# A nanobody on the strands of a CBM2 domain

The binder covers a patch of β-strands on its target, a CBM2 domain-containing protein, and reaches the loops alongside. Valines and methionines mix here with small polar side chains around a glutamate. The complexes are computer models and the binding outcomes are predictions drawn from them, with nothing measured.

Target sequence: MAVYSVVNSWSGGFQGSVEVMNHGTSPLNGWAVQWKPGTGTTIGSAWNGALTKGSDGSVTVRNVDHNRVINPDGSVTFGFTATSSGNNFPVGTIGCVG

Starting nanobody: QVQLQESGGGLVQSGGSLRLSCAASRNISDFAWMGWYRQAPGNQRELVASILSNDNTDYVDSVKGRFTISRDIAENTVYLQMNSLNPEDTAVYYCKGRAVVNYEWEHYWGKGTQVTVSS

Modelled complex:
Amino acid sequence: MAVYSVVNSWSGGFQGSVEVMNHGTSPLNGWAVQWKPGTGTTIGSAWNGALTKGSDGSVTVRNVDHNRVINPDGSVTFGFTATSSGNNFPVGTIGCVG
Amino acid sequence: QVQLQESGGGLVQSGGSLRLSCAASRNISDFAWMGWYRQAPGNQRELVASILSNDNTDYVDSVKGRFTISRDIAENTVYLQMNSLNPEDTAVYYCKGRAVVNYEWEHYWGKGTQVTVSS
Repeated sequence: MAVYSVVNSWSGGFQGSVEVMNHGTSPLNGWAVQWKPGTGTTIGSAWNGALTKGSDGSVTVRNVDHNRVINPDGSVTFGFTATSSGNNFPVGTIGCVG
Repeated sequence: QVQLQESGGGLVQSGGSLRLSCAASRNISDFAWMGWYRQAPGNQRELVASILSNDNTDYVDSVKGRFTISRDIAENTVYLQMNSLNPEDTAVYYCKGRAVVNYEWEHYWGKGTQVTVSS
């Protein structure tokens, strides 16, 4: 499960922070977060996660080696930058597969 | 600082209902995520139900159809309606909130409220 928040914003862009949390009772071994940014929003870069962009406009961020395992009740955090052509700053949740 | 305070726990017979409340000392719309956990003696604390800032909810399978999480922004309160209770629901129930403060994810826990379901 992943939850995100906008942590900084400026004209034409913003910085998001995502918390990926294991709500289960056994360790997750590998994780990925996928979502489709709102219209006019393009994800530029990510850190503490490996960014891949799909042809349909979707974005996937996968674990890197040092944060692959999430123990029960534990979490990892990754960040990203985005450009936006308007004031459309998505808030709330993003999908998670793990 | 942010404080979460649970109430509404108690002793109830099997088949009964309780409604738990989690009052926040600040605007609950500031939380990206809020949830209820429970911990029975000898067990790990487990997530029971969660609610997102867009009001999407999720539940563990053992409580689906019996428990309902909701929130009231005007009251700064998150609720857990627990119906059809059984002795396996006996636990201390905790409220939790998650928000970003100064670029860091912060987790806020309540102190817990005891729910005891007698057979």

At the start, the binder's CDR3 loop makes most of the contact. Its W105 lies across the strands, R98 and H107 meet target E19, and V100 and Y103 rest on target V7. From the binder's other loops, W33 touches target M1 and L52 touches target T93. Each mutant is built on and compared with the parent sequence, meaning the best design so far.

## CDR3 around target E19

R98W: predicted binding deteriorates versus the parent sequence. The binder's arginine forms a salt bridge with target E19 and leans on target M21. Tryptophan cannot be placed with confidence, so lost charge and added bulk are only plausible explanations. R98 stays.

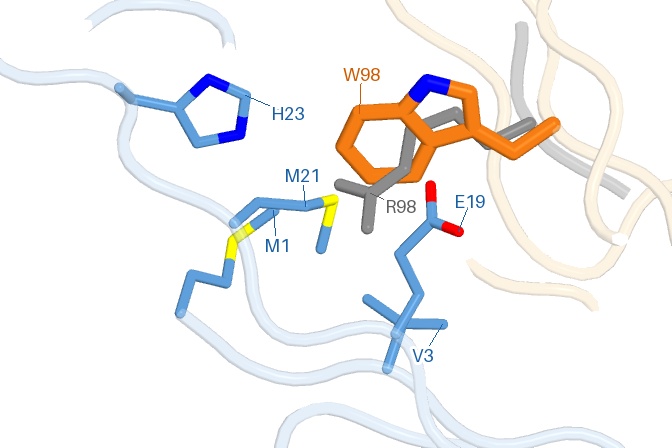
R98W near target V3, E19 and M21, with the old side chain in gray, the new one in orange and target residues in blue. The close-ups each come from a single predicted structure, whose polar contacts are dashed; the discussion ignores those that don't recur across predictions.

By the model's reckoning, the W105F mutant is a weaker binder than the parent sequence. Binder W105 covers target V3, Y4, S5, S17, V18, E19 and T77, and hydrogen-bonds to S17. Phenylalanine has no reliable pose here, but its smaller ring and lack of an NH donor could both matter. The swap is dropped.

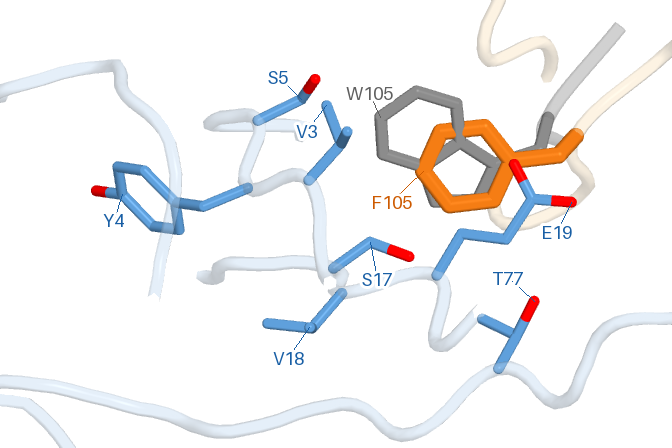
W105F among target V3, Y4, S5, S17, V18, E19 and T77.

I'd call W105H a predicted loser for binding the target. Histidine retains a ring NH, yet the model leaves its placement uncertain. I infer that a donor alone cannot replace the broad indole spanning target V3 to S5 and S17 to E19, and W105 remains.

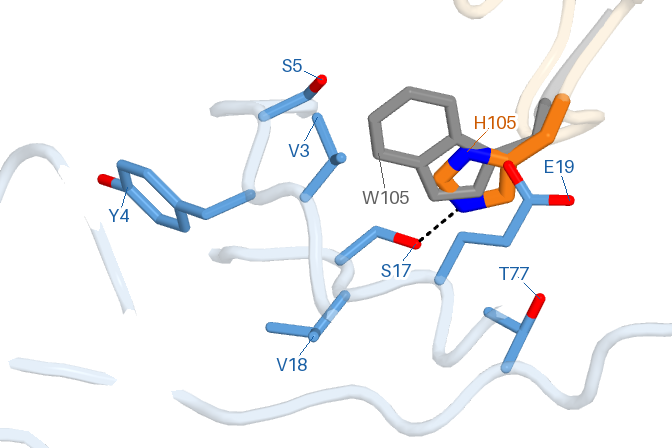
W105H beside target Y4, S17, E19 and T77.

## CDR2 and the target's N-terminus

Predicted affinity following S53V turns out about the same. Neither serine nor valine at this CDR2 position keeps a lasting contact with the target, so the extra nonpolar surface apparently has nothing to cover. The parent sequence keeps S53.

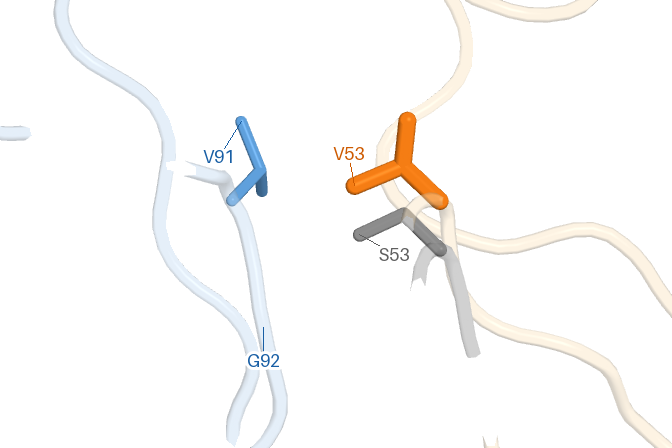
S53V with target V91 and G92.

Modelled binding after D58K is better than that of the parent sequence. The CDR2 aspartate has no stable target contact, and lysine only grazes target M1. Elsewhere, binder R98 gains packing on target V3, while binder W33 leaves target M1 and binder V100 leaves target S5. These contacts do not clearly explain why the charge reversal helps. K58 is carried forward.

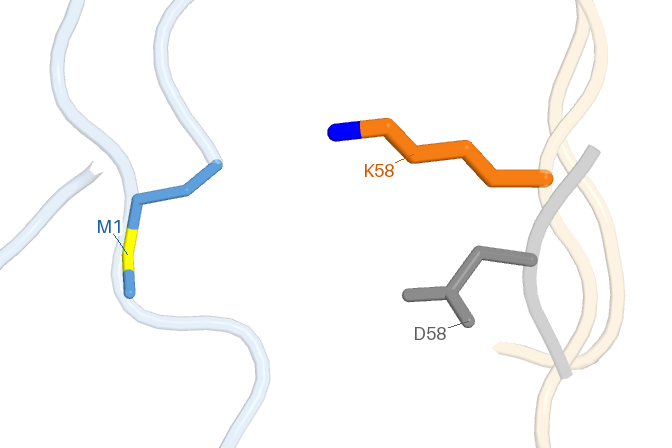
D58K next to target M1.

## CDR3 across the strands

Following W105F, this K58-bearing binder is expected to hold the target far less tightly. The swap removes the indole that hydrogen-bonds to target S17 and packs over its neighbours, and phenylalanine again finds no dependable placement. K58 evidently does not make W105 dispensable, and the parent sequence stands.

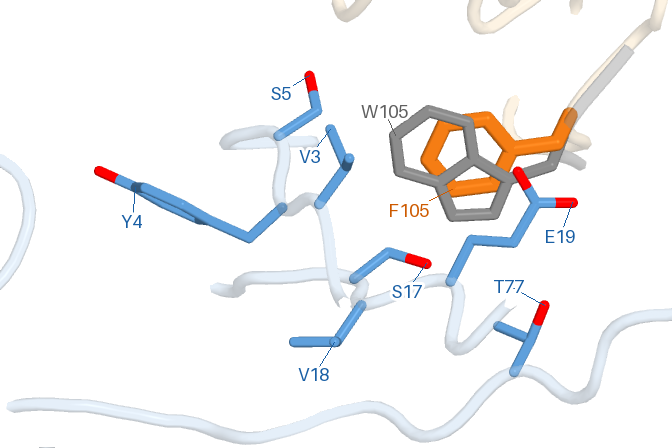
W105F laid onto the earlier design's pose, with target V3, Y4, S5, S17, V18, E19 and T77.

R98H: predicted binding improves over the parent sequence. Arginine packs against target V3 and M21 and holds target E19 through a salt bridge and a backbone hydrogen bond. Histidine keeps only a hydrogen bond to E19. Around it, binder W33 gains target M21 and H23, binder V100 regains target S5, and binder H107 loses target M21. A compact polar ring may let its neighbours settle closer while still satisfying the glutamate. H98 joins the parent sequence.

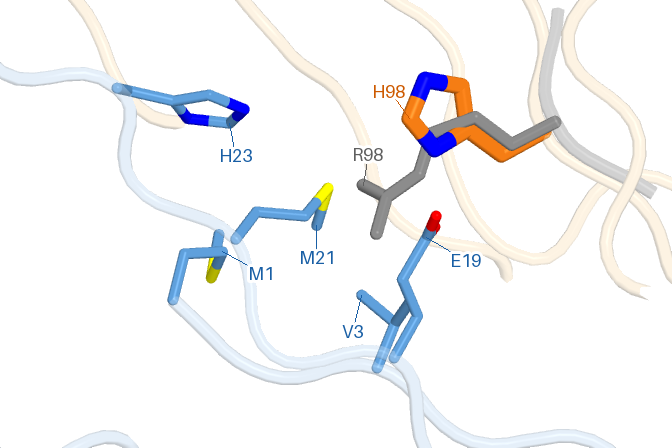
R98H with target V3, E19, M21 and H23.

By the model's reckoning, S50K/H98Y/V100Y/H107R is a far weaker binder than the parent sequence. Binder position 50 goes from brushing target M1 to a hydrogen bond with target H23 and a salt bridge with target D73. In CDR3, Y98 still hydrogen-bonds to target E19 and adds target V3 and M21, Y100 trades target V7 for V91, and R107 replaces histidine's hydrogen bond to target E19 with a salt bridge.

The whole pose shifts, however. Binder Y37 gains a hydrogen bond to target D73, but binder W33, L47 and Y103 come away from target V3, H23 and V7, respectively. The larger side chains may disturb the fit, though no single swap can be blamed. None is kept.

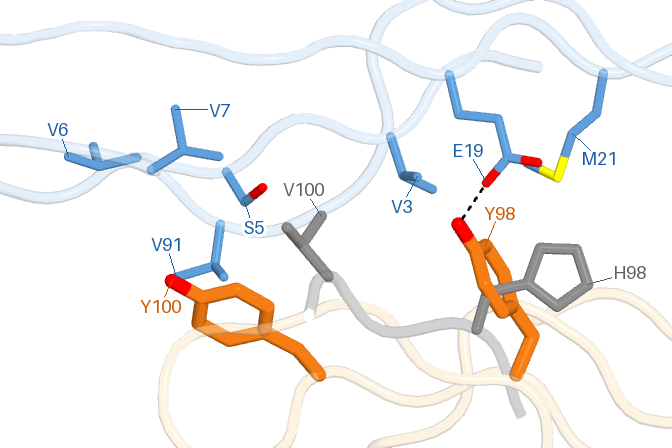
H98Y and V100Y with target V3, S5, V7, E19, M21 and V91.

On the prediction, I'd call V100L a loser for binding. Like valine, leucine lies against target S5 and V7, and it also reaches target S17, while binder H98 picks up target M21. The added contacts do not explain the loss; perhaps the site prefers a short, β-branched side chain. V100 stays.

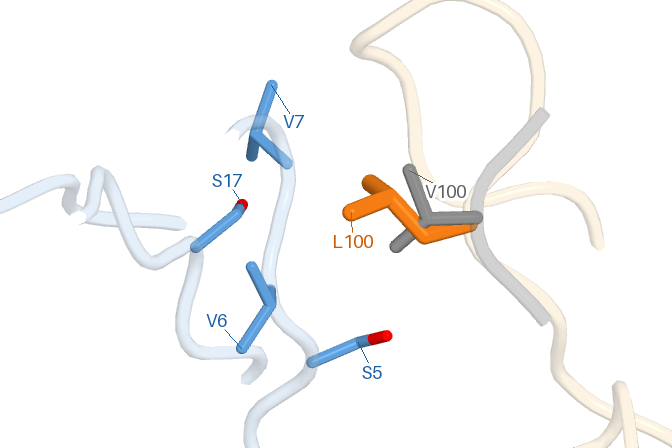
V100L over target S5, V6, V7 and S17.

## CDR2 beside target G92 and T93

Computed affinity following N56S comes out essentially unchanged. Both asparagine and serine lack a steady partner on the target, so shortening this polar CDR2 side chain seems to matter little. The swap is set aside.

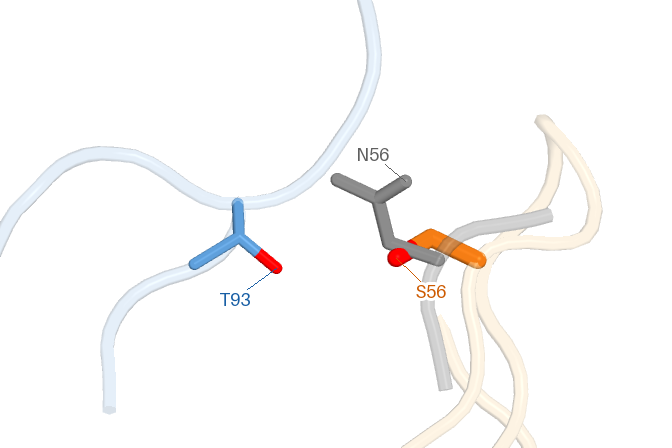
N56S near target T93.

Predicted binding after N54D is on par with that of the parent sequence. The binder's asparagine skims target T93, and aspartate skims target G92 instead. The new negative charge forms no salt bridge at this uncharged rim, and N54 is retained.

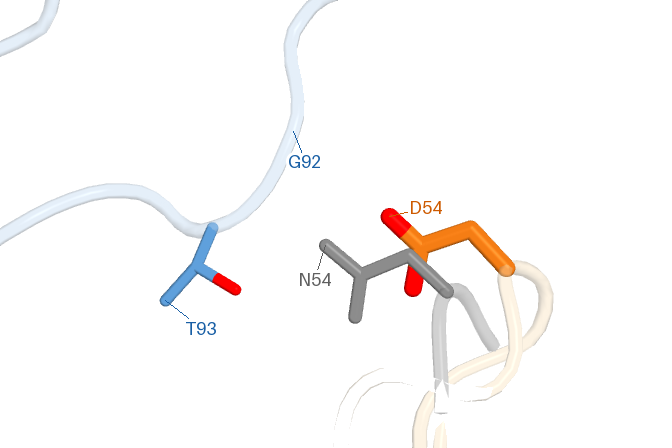
N54D beside target G92 and T93.

## Along the target's first strand

Following W105F, the binder that now carries K58 and H98 is predicted to bind less tightly. This time phenylalanine has a defined position, against target Y4, S17, V18, E19 and T77. It lacks tryptophan's reach to target V3 and S5 and the hydrogen bond to target S17, suggesting that both ring area and the donor count. W105 stays.

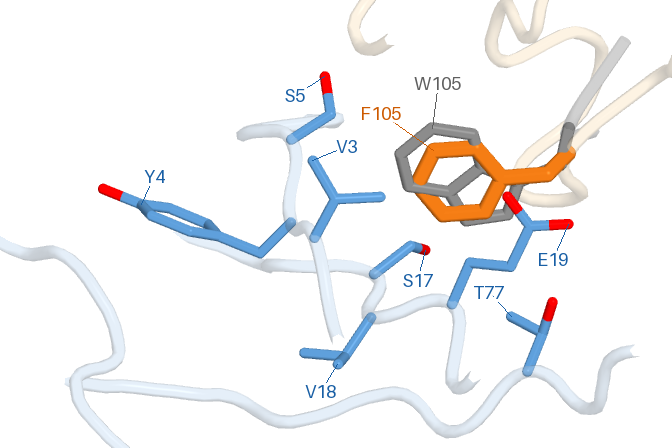
W105F with target V3, Y4, S5, S17, V18, E19 and T77.

L52F: predicted binding holds steady versus the parent sequence. The CDR2 leucine sits on target M1 and V3, and phenylalanine extends that coverage to target G92 and T93. Binder W33 meanwhile loses target M21, which may offset the gain. L52 remains.

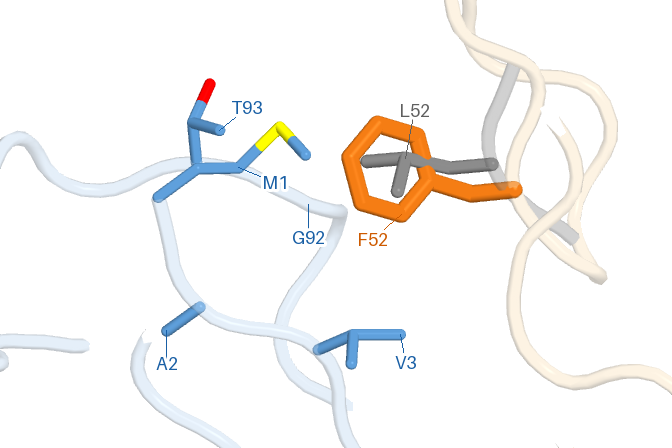
L52F among target M1, V3, G92 and T93.

By the model's reckoning, V100T makes a stronger binder than the parent sequence. Threonine has nearly the shape of valine and preserves the packing on target S5 and V7, while its hydroxyl adds a hydrogen bond to S5. Binder Y103 also gains a hydrogen bond to target N8 and contact with target Q15. A small, partly polar side chain seems well matched to this serine and valine pair. T100 is carried forward.

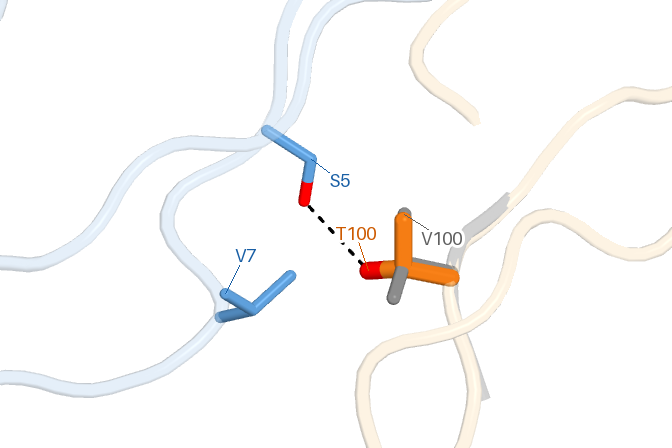
V100T against target S5 and V7.

## The margins of the interface

I'd call E106V neutral for predicted binding. Although it lies between binder W105 and H107, position 106 makes no sustained target contact as either glutamate or valine, probably because it faces away. The parent sequence is unchanged.

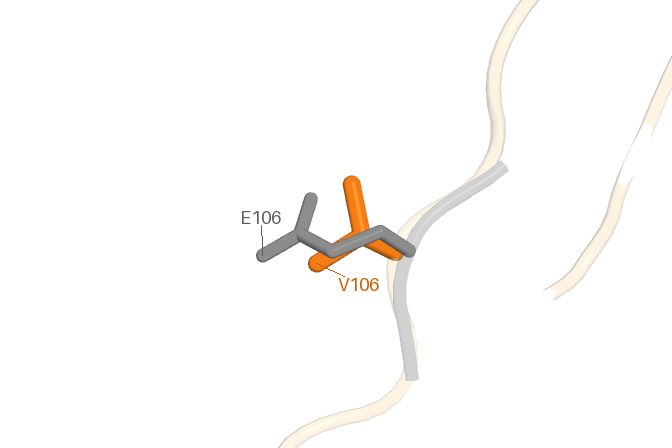
E106V, with no target residue close enough to be drawn.

Predicted affinity following S50G/N56S/A99L/E106V turns out higher. Binder positions 50, 99 and 106 have no steady target contact before or after, and S56 only begins to brush target T93. The main changes lie elsewhere: binder framework residue Y37 gains a hydrogen bond to target H23, and binder L52 gains target V3. Binder A32, W33 and K58 give up target V3, M21 and M1, respectively.

The benefit looks indirect, perhaps a change in how the loops sit. N56S and E106V are each about neutral alone, but S50G and A99L are not tested separately, so credit goes to the set. All four enter the parent sequence.

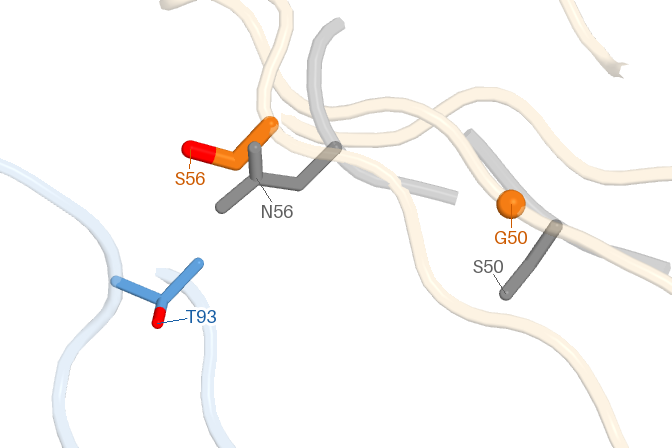
N56S and S50G, with target T93.

## The centre of the patch, at target E19 and M21

Modelled binding after N54D/H98L/T100V/W105F is far worse than that of the parent sequence. Binder position 54 loses its faint touch on target G92 and T93. In CDR3, L98 packs against target V3, E19 and M21 without a hydrogen bond, V100 retains only target V7, and F105 loses target V3, Y4 and the bond to S17. Binder Y103 also lets go of target N8 and Q15.

A new salt bridge from binder R45 to target D73 and a hydrogen bond from binder H107 to target S75 do not make up the difference. Stripping polar partners from the strands is a likely cause, though the swaps cannot be separated here. The set is discarded.

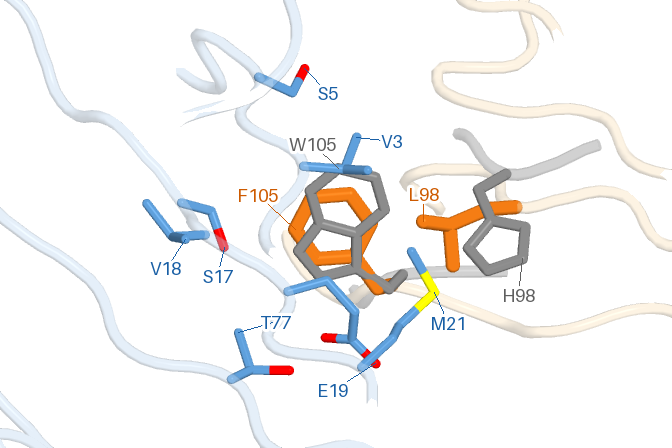
W105F and H98L with target V3, S5, S17, E19, M21 and T77.

Following H98S, the binder is expected to bind far less tightly. Serine appears too short to reach target E19, and histidine's hydrogen bond disappears with nothing in its place. Binder W33, W105 and H107 also lose packing on target H23, V18 and E19, respectively, so the ring may help support its surroundings. H98 stays.

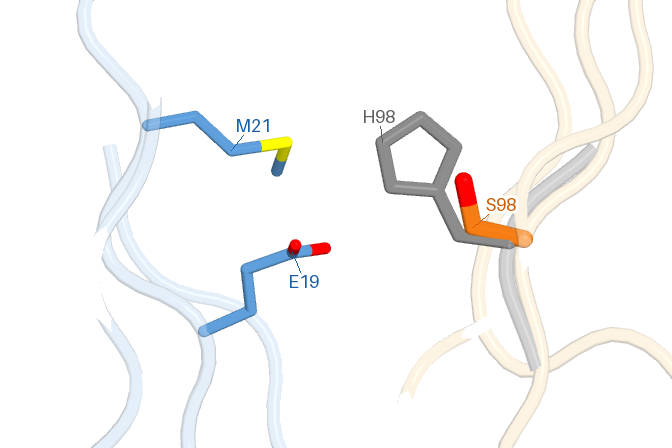
H98S near target E19 and M21.

H98Y: predicted binding deteriorates sharply versus the parent sequence. Tyrosine could in principle replace histidine's hydrogen bond to target E19, but the model gives it no trustworthy position. Taken with the tryptophan mutant, this suggests that large, rigid rings fit poorly where flexible arginine is tolerated. The swap is rejected.

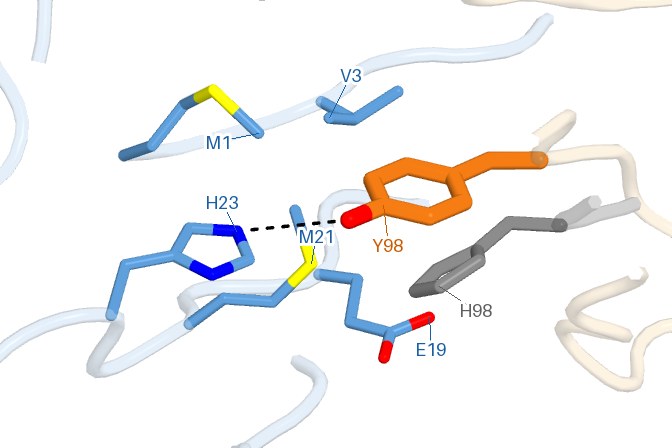
H98Y with target V3, E19, M21 and H23.

## The interface as a whole

The best design is the one produced by S50G/N56S/A99L/E106V, which also inherits D58K, R98H and V100T. It is predicted to bind far better than the starting nanobody, with moderate confidence in the modelled interface.

Final nanobody: QVQLQESGGGLVQSGGSLRLSCAASRNISDFAWMGWYRQAPGNQRELVAGILSNDSTKYVDSVKGRFTISRDIAENTVYLQMNSLNPEDTAVYYCKGHLTVNYEWVHYWGKGTQVTVSS

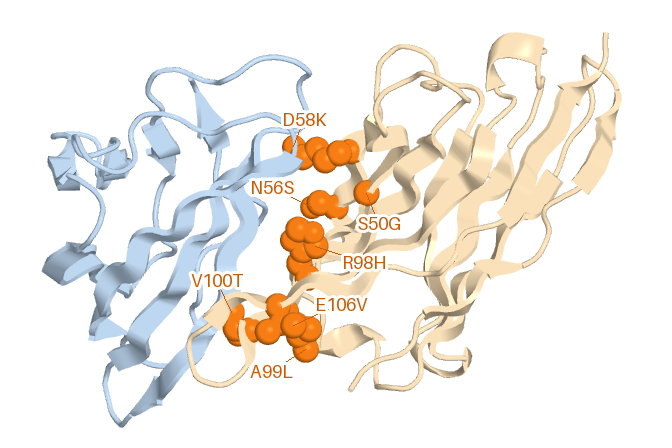
The final complex, with the target in pale blue, the binder in pale orange and side chains that differ from the start as orange spheres.

The predictions favor a CDR3 that combines close packing with hydrogen bonds to the target's strands. Binder position 105 does best as tryptophan, spanning the strands and bonding to target S17. Position 98 does best as histidine, which shares target E19 with binder H107. Position 100 favors threonine against target S5 and V7, with binder Y103 continuing over target V7, N8 and Q15. Beside this core, binder W33, Y37 and L47 gather around target H23, and a hydrophobic residue at binder position 52 covers target V3 and T93.

The predictions disfavor smaller rings at binder position 105, large aromatics or serine at 98, and leucine at 100. The single swaps at 52, 53, 54, 56 and 106 change little, whereas K58 and the G50/S56/L99/V106 set help for reasons the contacts leave open. Extra salt bridges or wider contact do not by themselves raise predicted affinity, so a design should first preserve the fit and hydrogen bonds at target S5, S17 and E19.